The starting design is an 81-residue minibinder that rests its second and third helices on a mostly helical surface of its target, a cyclic nucleotide-binding domain-containing protein from Anaerolineae.

Target sequence: MAEIKDFLRQVEMFIGLSEAMLDEVAHLCQAVDYEADRIIVERNSPPAQLYLVQEGTVEIMTSSPGESSEVEPVVVTLGKGQSFGEMGLVDNGLRSATVKAITPTRLMAIDCARLRSLCETNTDLGYQVMRNIAADLSFKLRNRNLI

Starting binder sequence: NLIEELRRLYRRLREIEKEKSDDKKEKKKVKFAFLFDLVKYLKFQIRLVEKGNSGGGDFSDSVIETLIEIAESVLEALINN

Predicted structure:
């Protein structure tokens, strides 16, 4: 539990959470390991969990390379402290990207429904989490020439 | 229109904050709801930019800058309340 909280302090989505808030999030975390080259999230699958990268590197592909000759692939890598799948907190639509482990990878998985419920019942926590997500998206949009 | 909807929501949030209500929990619920909607709108815009909109590039640089300015204004107001 303390080890999980130490990691959560490094996660961008949870910046500014109090120790009590981090305790609540830590209780939702489940460690999951993937070998290199394993698919973690498939595009067009229903959202169930979001993931926090604890060790290793993952690759996100937001376009479908090879499925359409006119769509250029977009590949982004994520490492320790970064998250993916968090749009499942606000959007019940299908996954827009495939995520694959590049190296042996350890993730903390959090059920989107449970974290959403926590955000709704603990309004200070929910406010802070959503503010962090909005800030990250605003930054990405301002820097839209990043591929 | 999305931009006008966001501006209208932001003005309502500012009016609620100016009220002399002591119900901080209710104010946080309203702020959470606005941030929830803002995140959805930003995600939608980012997906359009990343895909390049094969329908002819409907979003100009000025529209994107306006969305960013609104989002940053909302975030700044929430931090400085």
């Amino acid at each position: 539990m303390a080890e999980i909280k130490d990691f959560l302090r490094q996660v961008e989505m949870f910046i500014g959470l109090s120790e009590a808030m981090l305790d609540e999030v830590a209780h939702l975390c489940q460690a999951v390991d993937y070998e290199a080259d394993r698919i973690i999230v498939e595009r067009n699958s229903p959202p169930a969990q979001l993931y926090l990268v604890q060790e290793g590197t993952v690759e996100i592909m937001t376009s479908s390379p090879g499925e359409s000759s006119e769509v250029e692939p977009v590949v982004v890598t994520l490492g320790k402290g970064q998250s993916f799948g968090e749009m499942g907190l606000v959007d019940n639509g299908l996954r827009s990207a495939t995520v694959k482990a590049i190296t042996p990878t350890r993730l903390m998985a959090i059920d989107c429904a449970r974290l959403r419920s926590l955000c709704e019942t603990n309004t200070d926590l929910g406010y802070q989490v959503m503010r962090n997500i909005a800030a990250d998206l605003s930054f990405k949009l301002r820097n839209r020439n990043l591929i | 229109n999305l931009i006008e909807e966001l501006r209208r929501l932001y003005r309502r949030l500012r009016e609620i904050e100016k009220e002399k209500s002591d119900d901080k929990k209710e104010k946080k619920k309203v702020k959470f709801a606005f941030l929830f909607d803002l995140v959805k709108y930003l995600k939608f815009q980012i997906r359009l930019v990343e895909k390049g909109n094969s329908g002819g590039g409907d979003f100009s640089d000025s529209v994107i800058e306006t969305l960013i300015e609104i989002a940053e204004s909302v975030l700044e107001a929430l931090i400085n309340n």

All structures and outcomes here are computed rather than measured, so every binding effect is a prediction.

Binder helix 2 lays F32, L35, F36, V39, L42 and I46 along a largely hydrophobic strip that includes target V90, Y127, M130, A134, L137 and L141. Helix 3 adds further packing and salt bridges, from binder D61 to target R144 and from binder E65 and E72 to target R142. This design is the current lead.

Scoring K28I+I46E suggests poorer binding to the target. In the lead, binder K28 pairs with target D124, and I46 sits against target L137 and L141. The variant cannot be placed reliably, so its contacts are unknown. A carboxylate beside two leucines is a plausible cost, though the mutations are not separated.

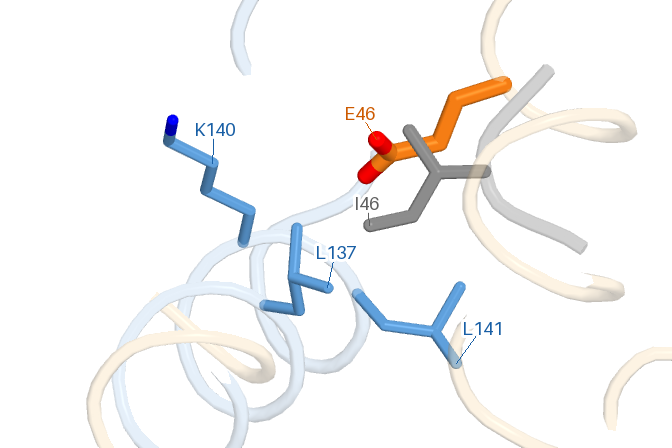
I46E overlaid on the earlier design's pose near target L137, K140 and L141, with the old side chain gray, the new one orange and target residues blue. Throughout, dashed lines are the polar contacts of just the one model drawn; the text follows the consensus of the predictions, so the two can differ.

The K40V+L78M variant's predicted binding underperforms the current lead. Binder K40 originally leans on target V90, while L78 meets target Y127 through packing and a backbone hydrogen bond. No dependable pose emerges. Valine's shorter reach and lower helix propensity may matter, as may methionine's flexibility.

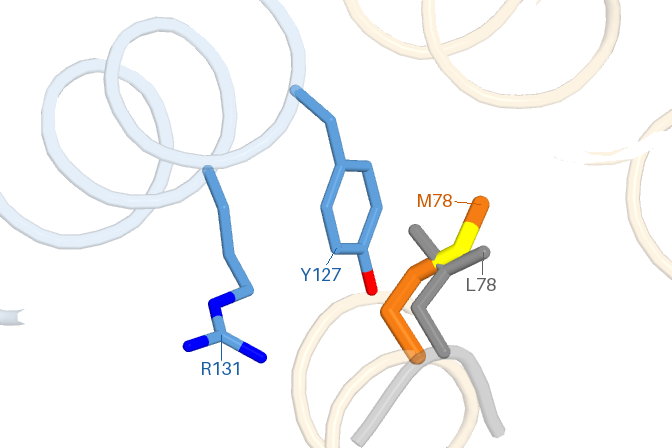
L78M beside target Y127 and R131.

The sequence containing D61Y+I64V is predicted to bind more loosely. Tyrosine removes the charge that pairs with target R144, and valine shortens a side chain resting on target L141 and R144. Both could loosen helix 3, but the variant's placement is uncertain.

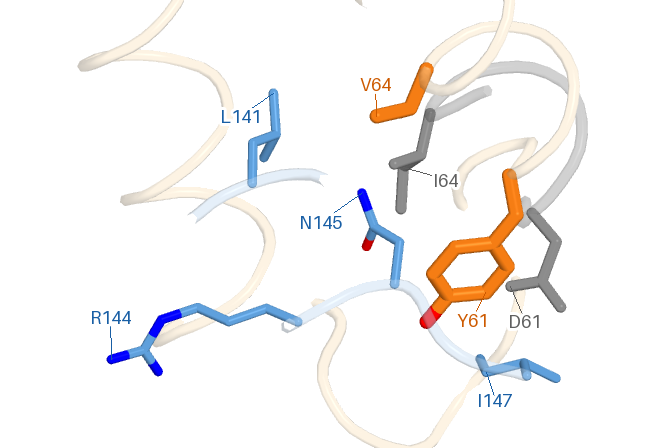
I64V and D61Y with target L141, R144, N145 and I147.

Modeling L42F+I46D suggests weaker binding. Both original binder residues touch target L137, and no trustworthy pose shows where their replacements go. Aspartate again brings charge to a hydrophobic patch, and phenylalanine may crowd it.

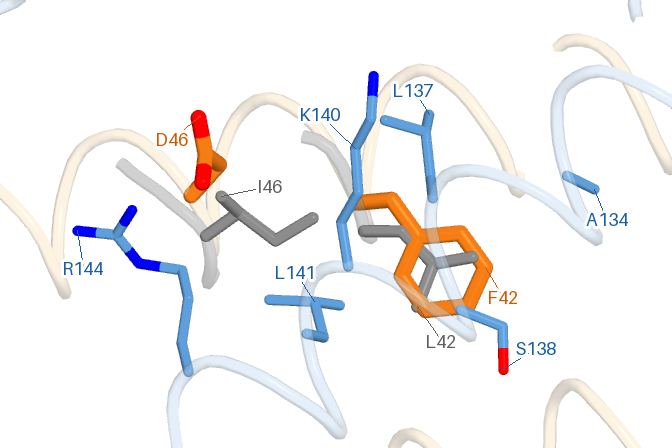
L42F and I46D with target A134, L137, S138, K140, L141 and R144.

The D61K+L78A variant falls short of the current lead in predicted binding. Its geometry is unresolved, but lysine would put a positive charge where binder D61 pairs with target R144, and alanine removes most of the side chain that meets target Y127.

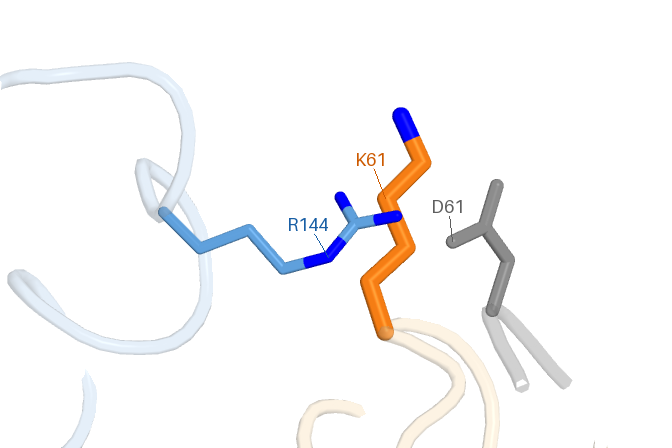
D61K overlaid on the earlier design's pose near target R144.

The sequence containing L35E+R47Q is expected to hold the target less tightly. Binder L35 nestles among target Y127, M130 and R131, whereas R47 only grazes target D91 and S96. With no reliable pose, partial burial of glutamate is a reasonable guess at the cause. The starting design remains the lead.

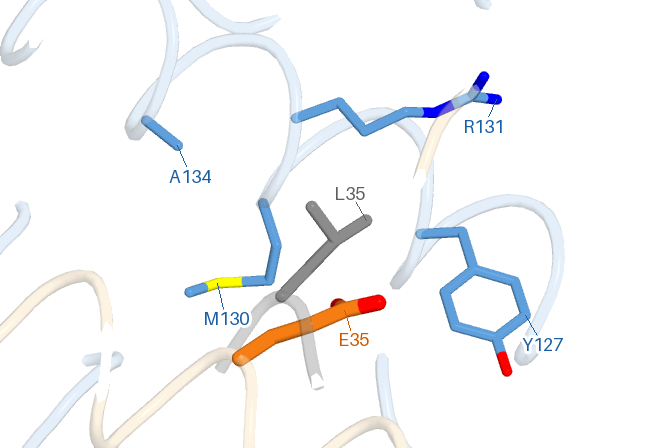
L35E among target Y127, M130, R131 and A134.

Scoring L35Y+R47H suggests better binding, and this variant becomes the current lead. Binder Y35 keeps leucine's partners, target Y127, M130 and R131, perhaps covering them more fully with its ring, while H47 makes no lasting contact. Binder F32 gains target Y127 and binder L38 gains target A134, although the D61 and E65 salt bridges disappear. Tyrosine looks the likelier contributor, but its effect is not isolated.

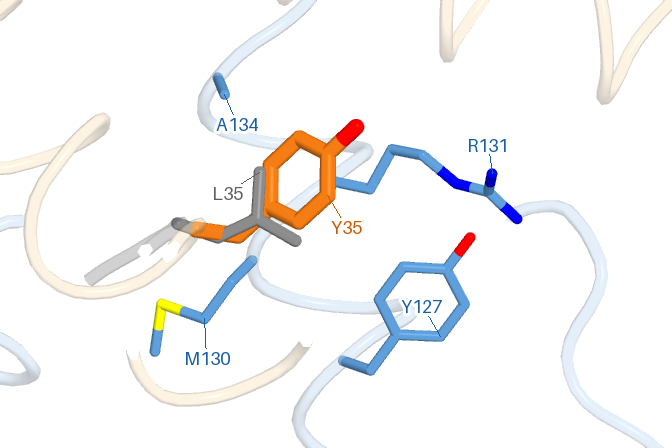
L35Y among target Y127, M130, R131 and A134.

The Y35L+F36P variant's computed binding falls far below the current lead, with no credible pose. Besides undoing the tyrosine, it removes the binder ring that covers target V90 and M130. Proline also lacks a backbone amide hydrogen and probably distorts helix 2 within the interface.

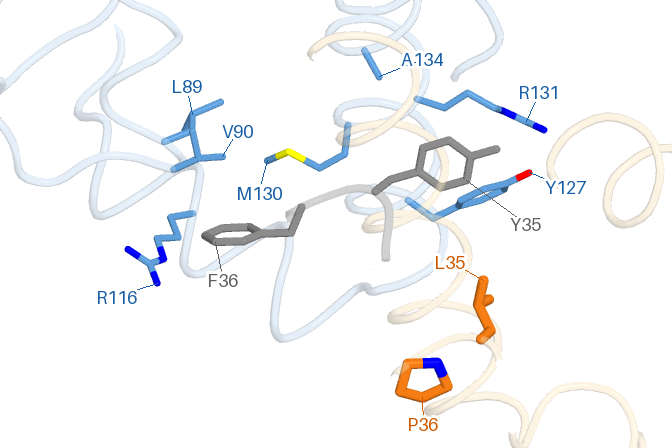
Y35L and F36P overlaid on the earlier design's pose, with target L89, V90, R116, Y127, M130, R131 and A134.

The sequence containing K28I+G56S is predicted to bind more tightly, and both mutations carry forward. In the preceding lead, binder K28 touches target D124 without a salt bridge. I28 keeps that contact and adds target T123, so packing may matter more than charge here. Binder loop position 56 has no consistent target contact as either glycine or serine, though an indirect effect is possible.

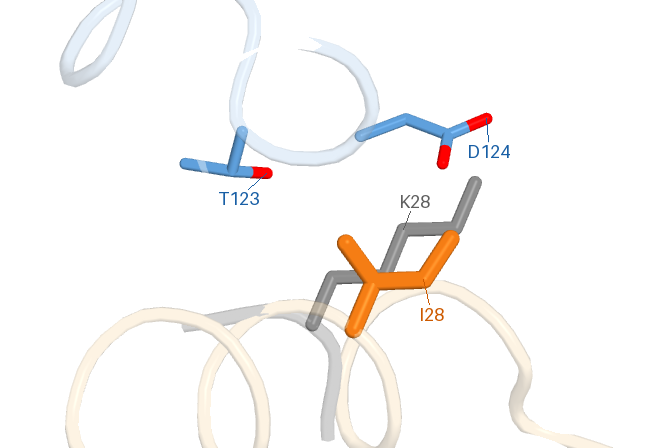
K28I beside target T123 and D124.

Modeling D61K+L67F suggests much poorer binding. Neither binder position steadily touches the target in the current lead, and the variant cannot be placed with confidence, so the contacts do not explain the drop.

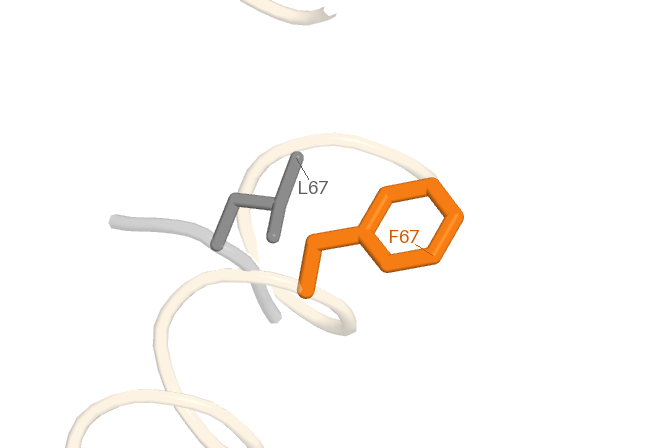
L67F overlaid on the earlier design's pose, with no target residue close enough to draw.

The Y35L+L75E variant's predicted binding trails the current lead. Binder L35 still meets target Y127, M130 and R131, but neighboring L38, V39 and L42 lose target A134, M130 and S138, respectively. Binder L75 packs against target A135, whereas E75 merely brushes it and R131. Thinner packing along helix 2 may outweigh the contacts gained elsewhere.

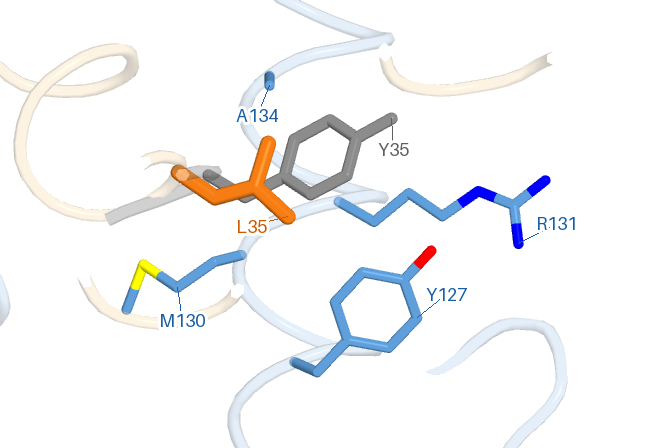
Y35L among target Y127, M130, R131 and A134.

The sequence containing K40F+I46L is predicted to bind far more loosely, and its pose is uncertain. A rigid ring may not fit where binder K40 lies on target V90, or leucine's different branching may suit target L137 and L141 less well. Hydrophobicity alone appears insufficient for this pair of sites.

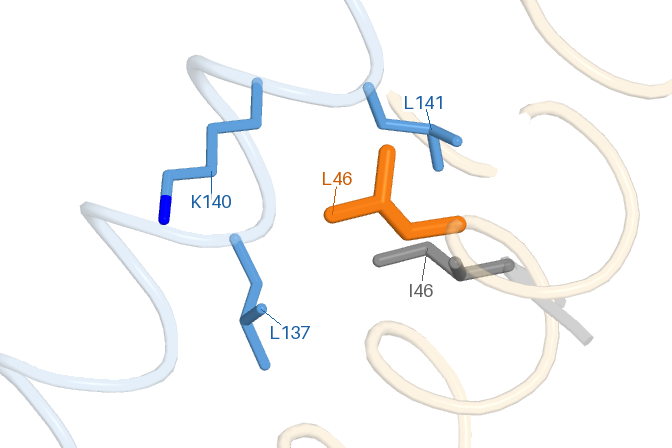
I46L near target L137, K140 and L141.

Scoring F34I+L75E suggests improved binding, making this the current lead. Binder position 34 has no steady target contact before or after, and E75 gives up target A135 for a glancing approach to R142. Elsewhere, binder K29, Y35 and L67 gain target T123, A134 and I147, respectively, while some other packing is lost. Glutamate may suit the nearby arginines, but L75E also appears in a losing pair, and the contacts offer no clear explanation.

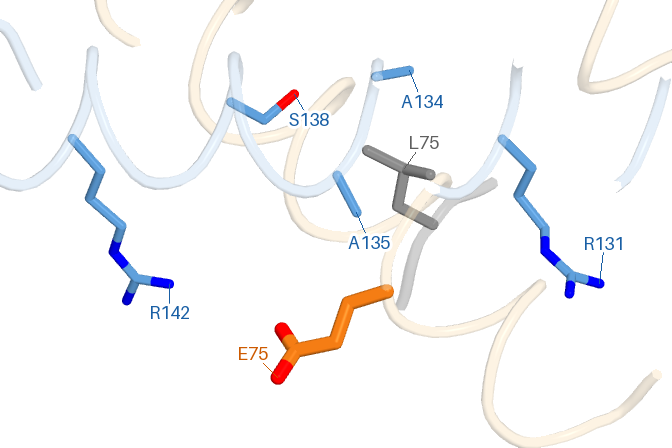
L75E with target R131, A134, A135, S138 and R142.

The F36V+L42Y variant's modeled binding underperforms the current lead. Binder V36 keeps target M130 but loses V90, while Y42 adds target S138 and L141 to leucine's partners, A134 and L137. The pose shifts, and binder V39 loses target M130. The larger residue may push the helix aside as the smaller one loosens its grip, so added contacts need not mean a better fit.

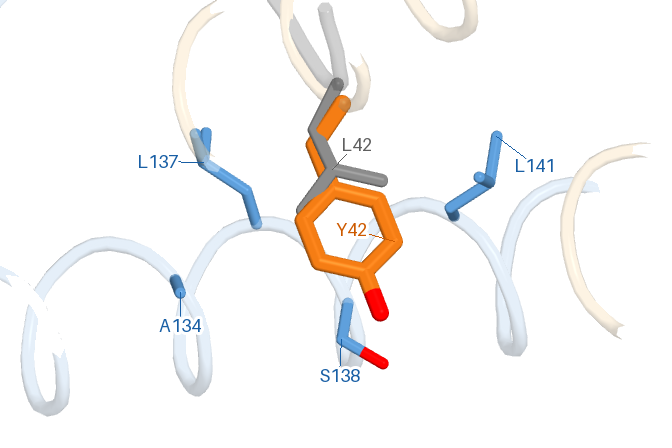
L42Y among target A134, L137, S138 and L141.

The sequence containing E50K+L67F is predicted to bind far more tightly and becomes the current lead. Binder E50 only skims target T62 and R144, whereas K50 lies against target L146, presumably through its long aliphatic stem. At binder position 67, phenylalanine trades target I147 for L141. Binder L42 also regains target S138, and A77 forms a backbone hydrogen bond to target R131. Better coverage of the two leucines may explain the gain, and the result casts suspicion on D61K in the earlier L67F pairing, although the background differs.

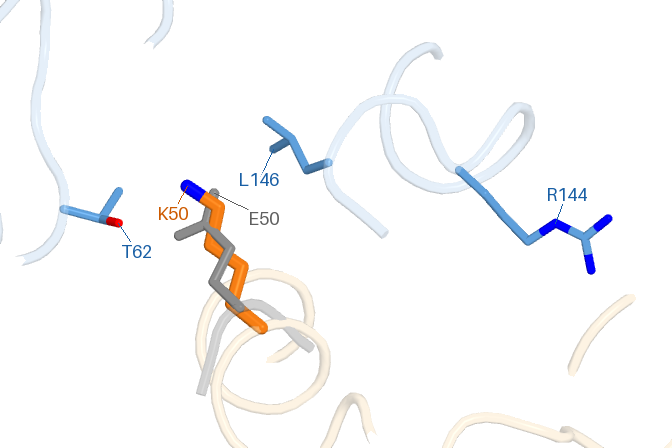
E50K near target T62, R144 and L146.

Modeling Y35L+D61K suggests much weaker binding, so the lead stands. Binder L35 no longer reaches target A134, and F32, V39 and L42 lose target Y127, M130 and S138, respectively. K61 comes into faint contact with target R144, where D61 had no steady partner. Looser helix 2 packing and charge repulsion could both contribute.

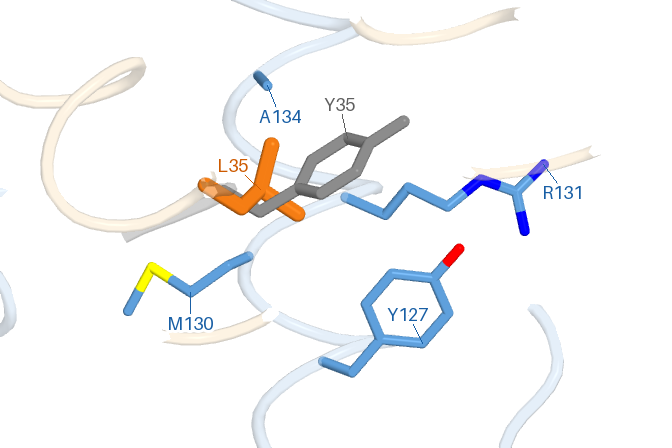
Y35L beside target Y127, M130, R131 and A134.

The best design overall is K28I+F34I+L35Y+R47H+E50K+G56S+L67F+L75E. Its predicted binding is far better than that of the starting design, and its interface is modeled with confidence.

Final binder sequence: NLIEELRRLYRRLREIEKEKSDDKKEKIKVKFAIYFDLVKYLKFQIHLVKKGNSGSGDFSDSVIETFIEIAESVEEALINN

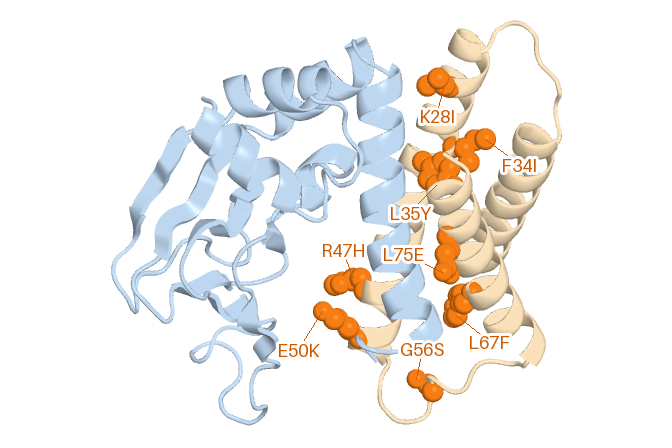
The whole final complex, with the target pale blue, the binder pale orange and side chains that differ from the start as orange spheres.

For this target, the predictions favor a closely fitted hydrophobic face on binder helix 2. Aromatic F32, Y35 and F36 surround target M130 and extend to Y127 and V90, while aliphatic V39, L42 and I46 follow the strip from target M87 and A134 to L137 and L141. Every return of Y35 to leucine fares worse, though always with another mutation. At the edges, the favored design has I28 against target T123 and D124, K40 on target V90, K43 paired with target D91, K50 along target L146 and aromatic F67 on target L141. The starting salt bridges from D61 and E65 appear dispensable.

The predictions disfavor variants with acids at binder positions 35 or 46, proline or valine at 36, aromatic rings at 42, valine or phenylalanine at 40, leucine at 46, or lysine at 61 near target R144. Because every variant pairs two mutations, each of these single-position preferences remains an inference.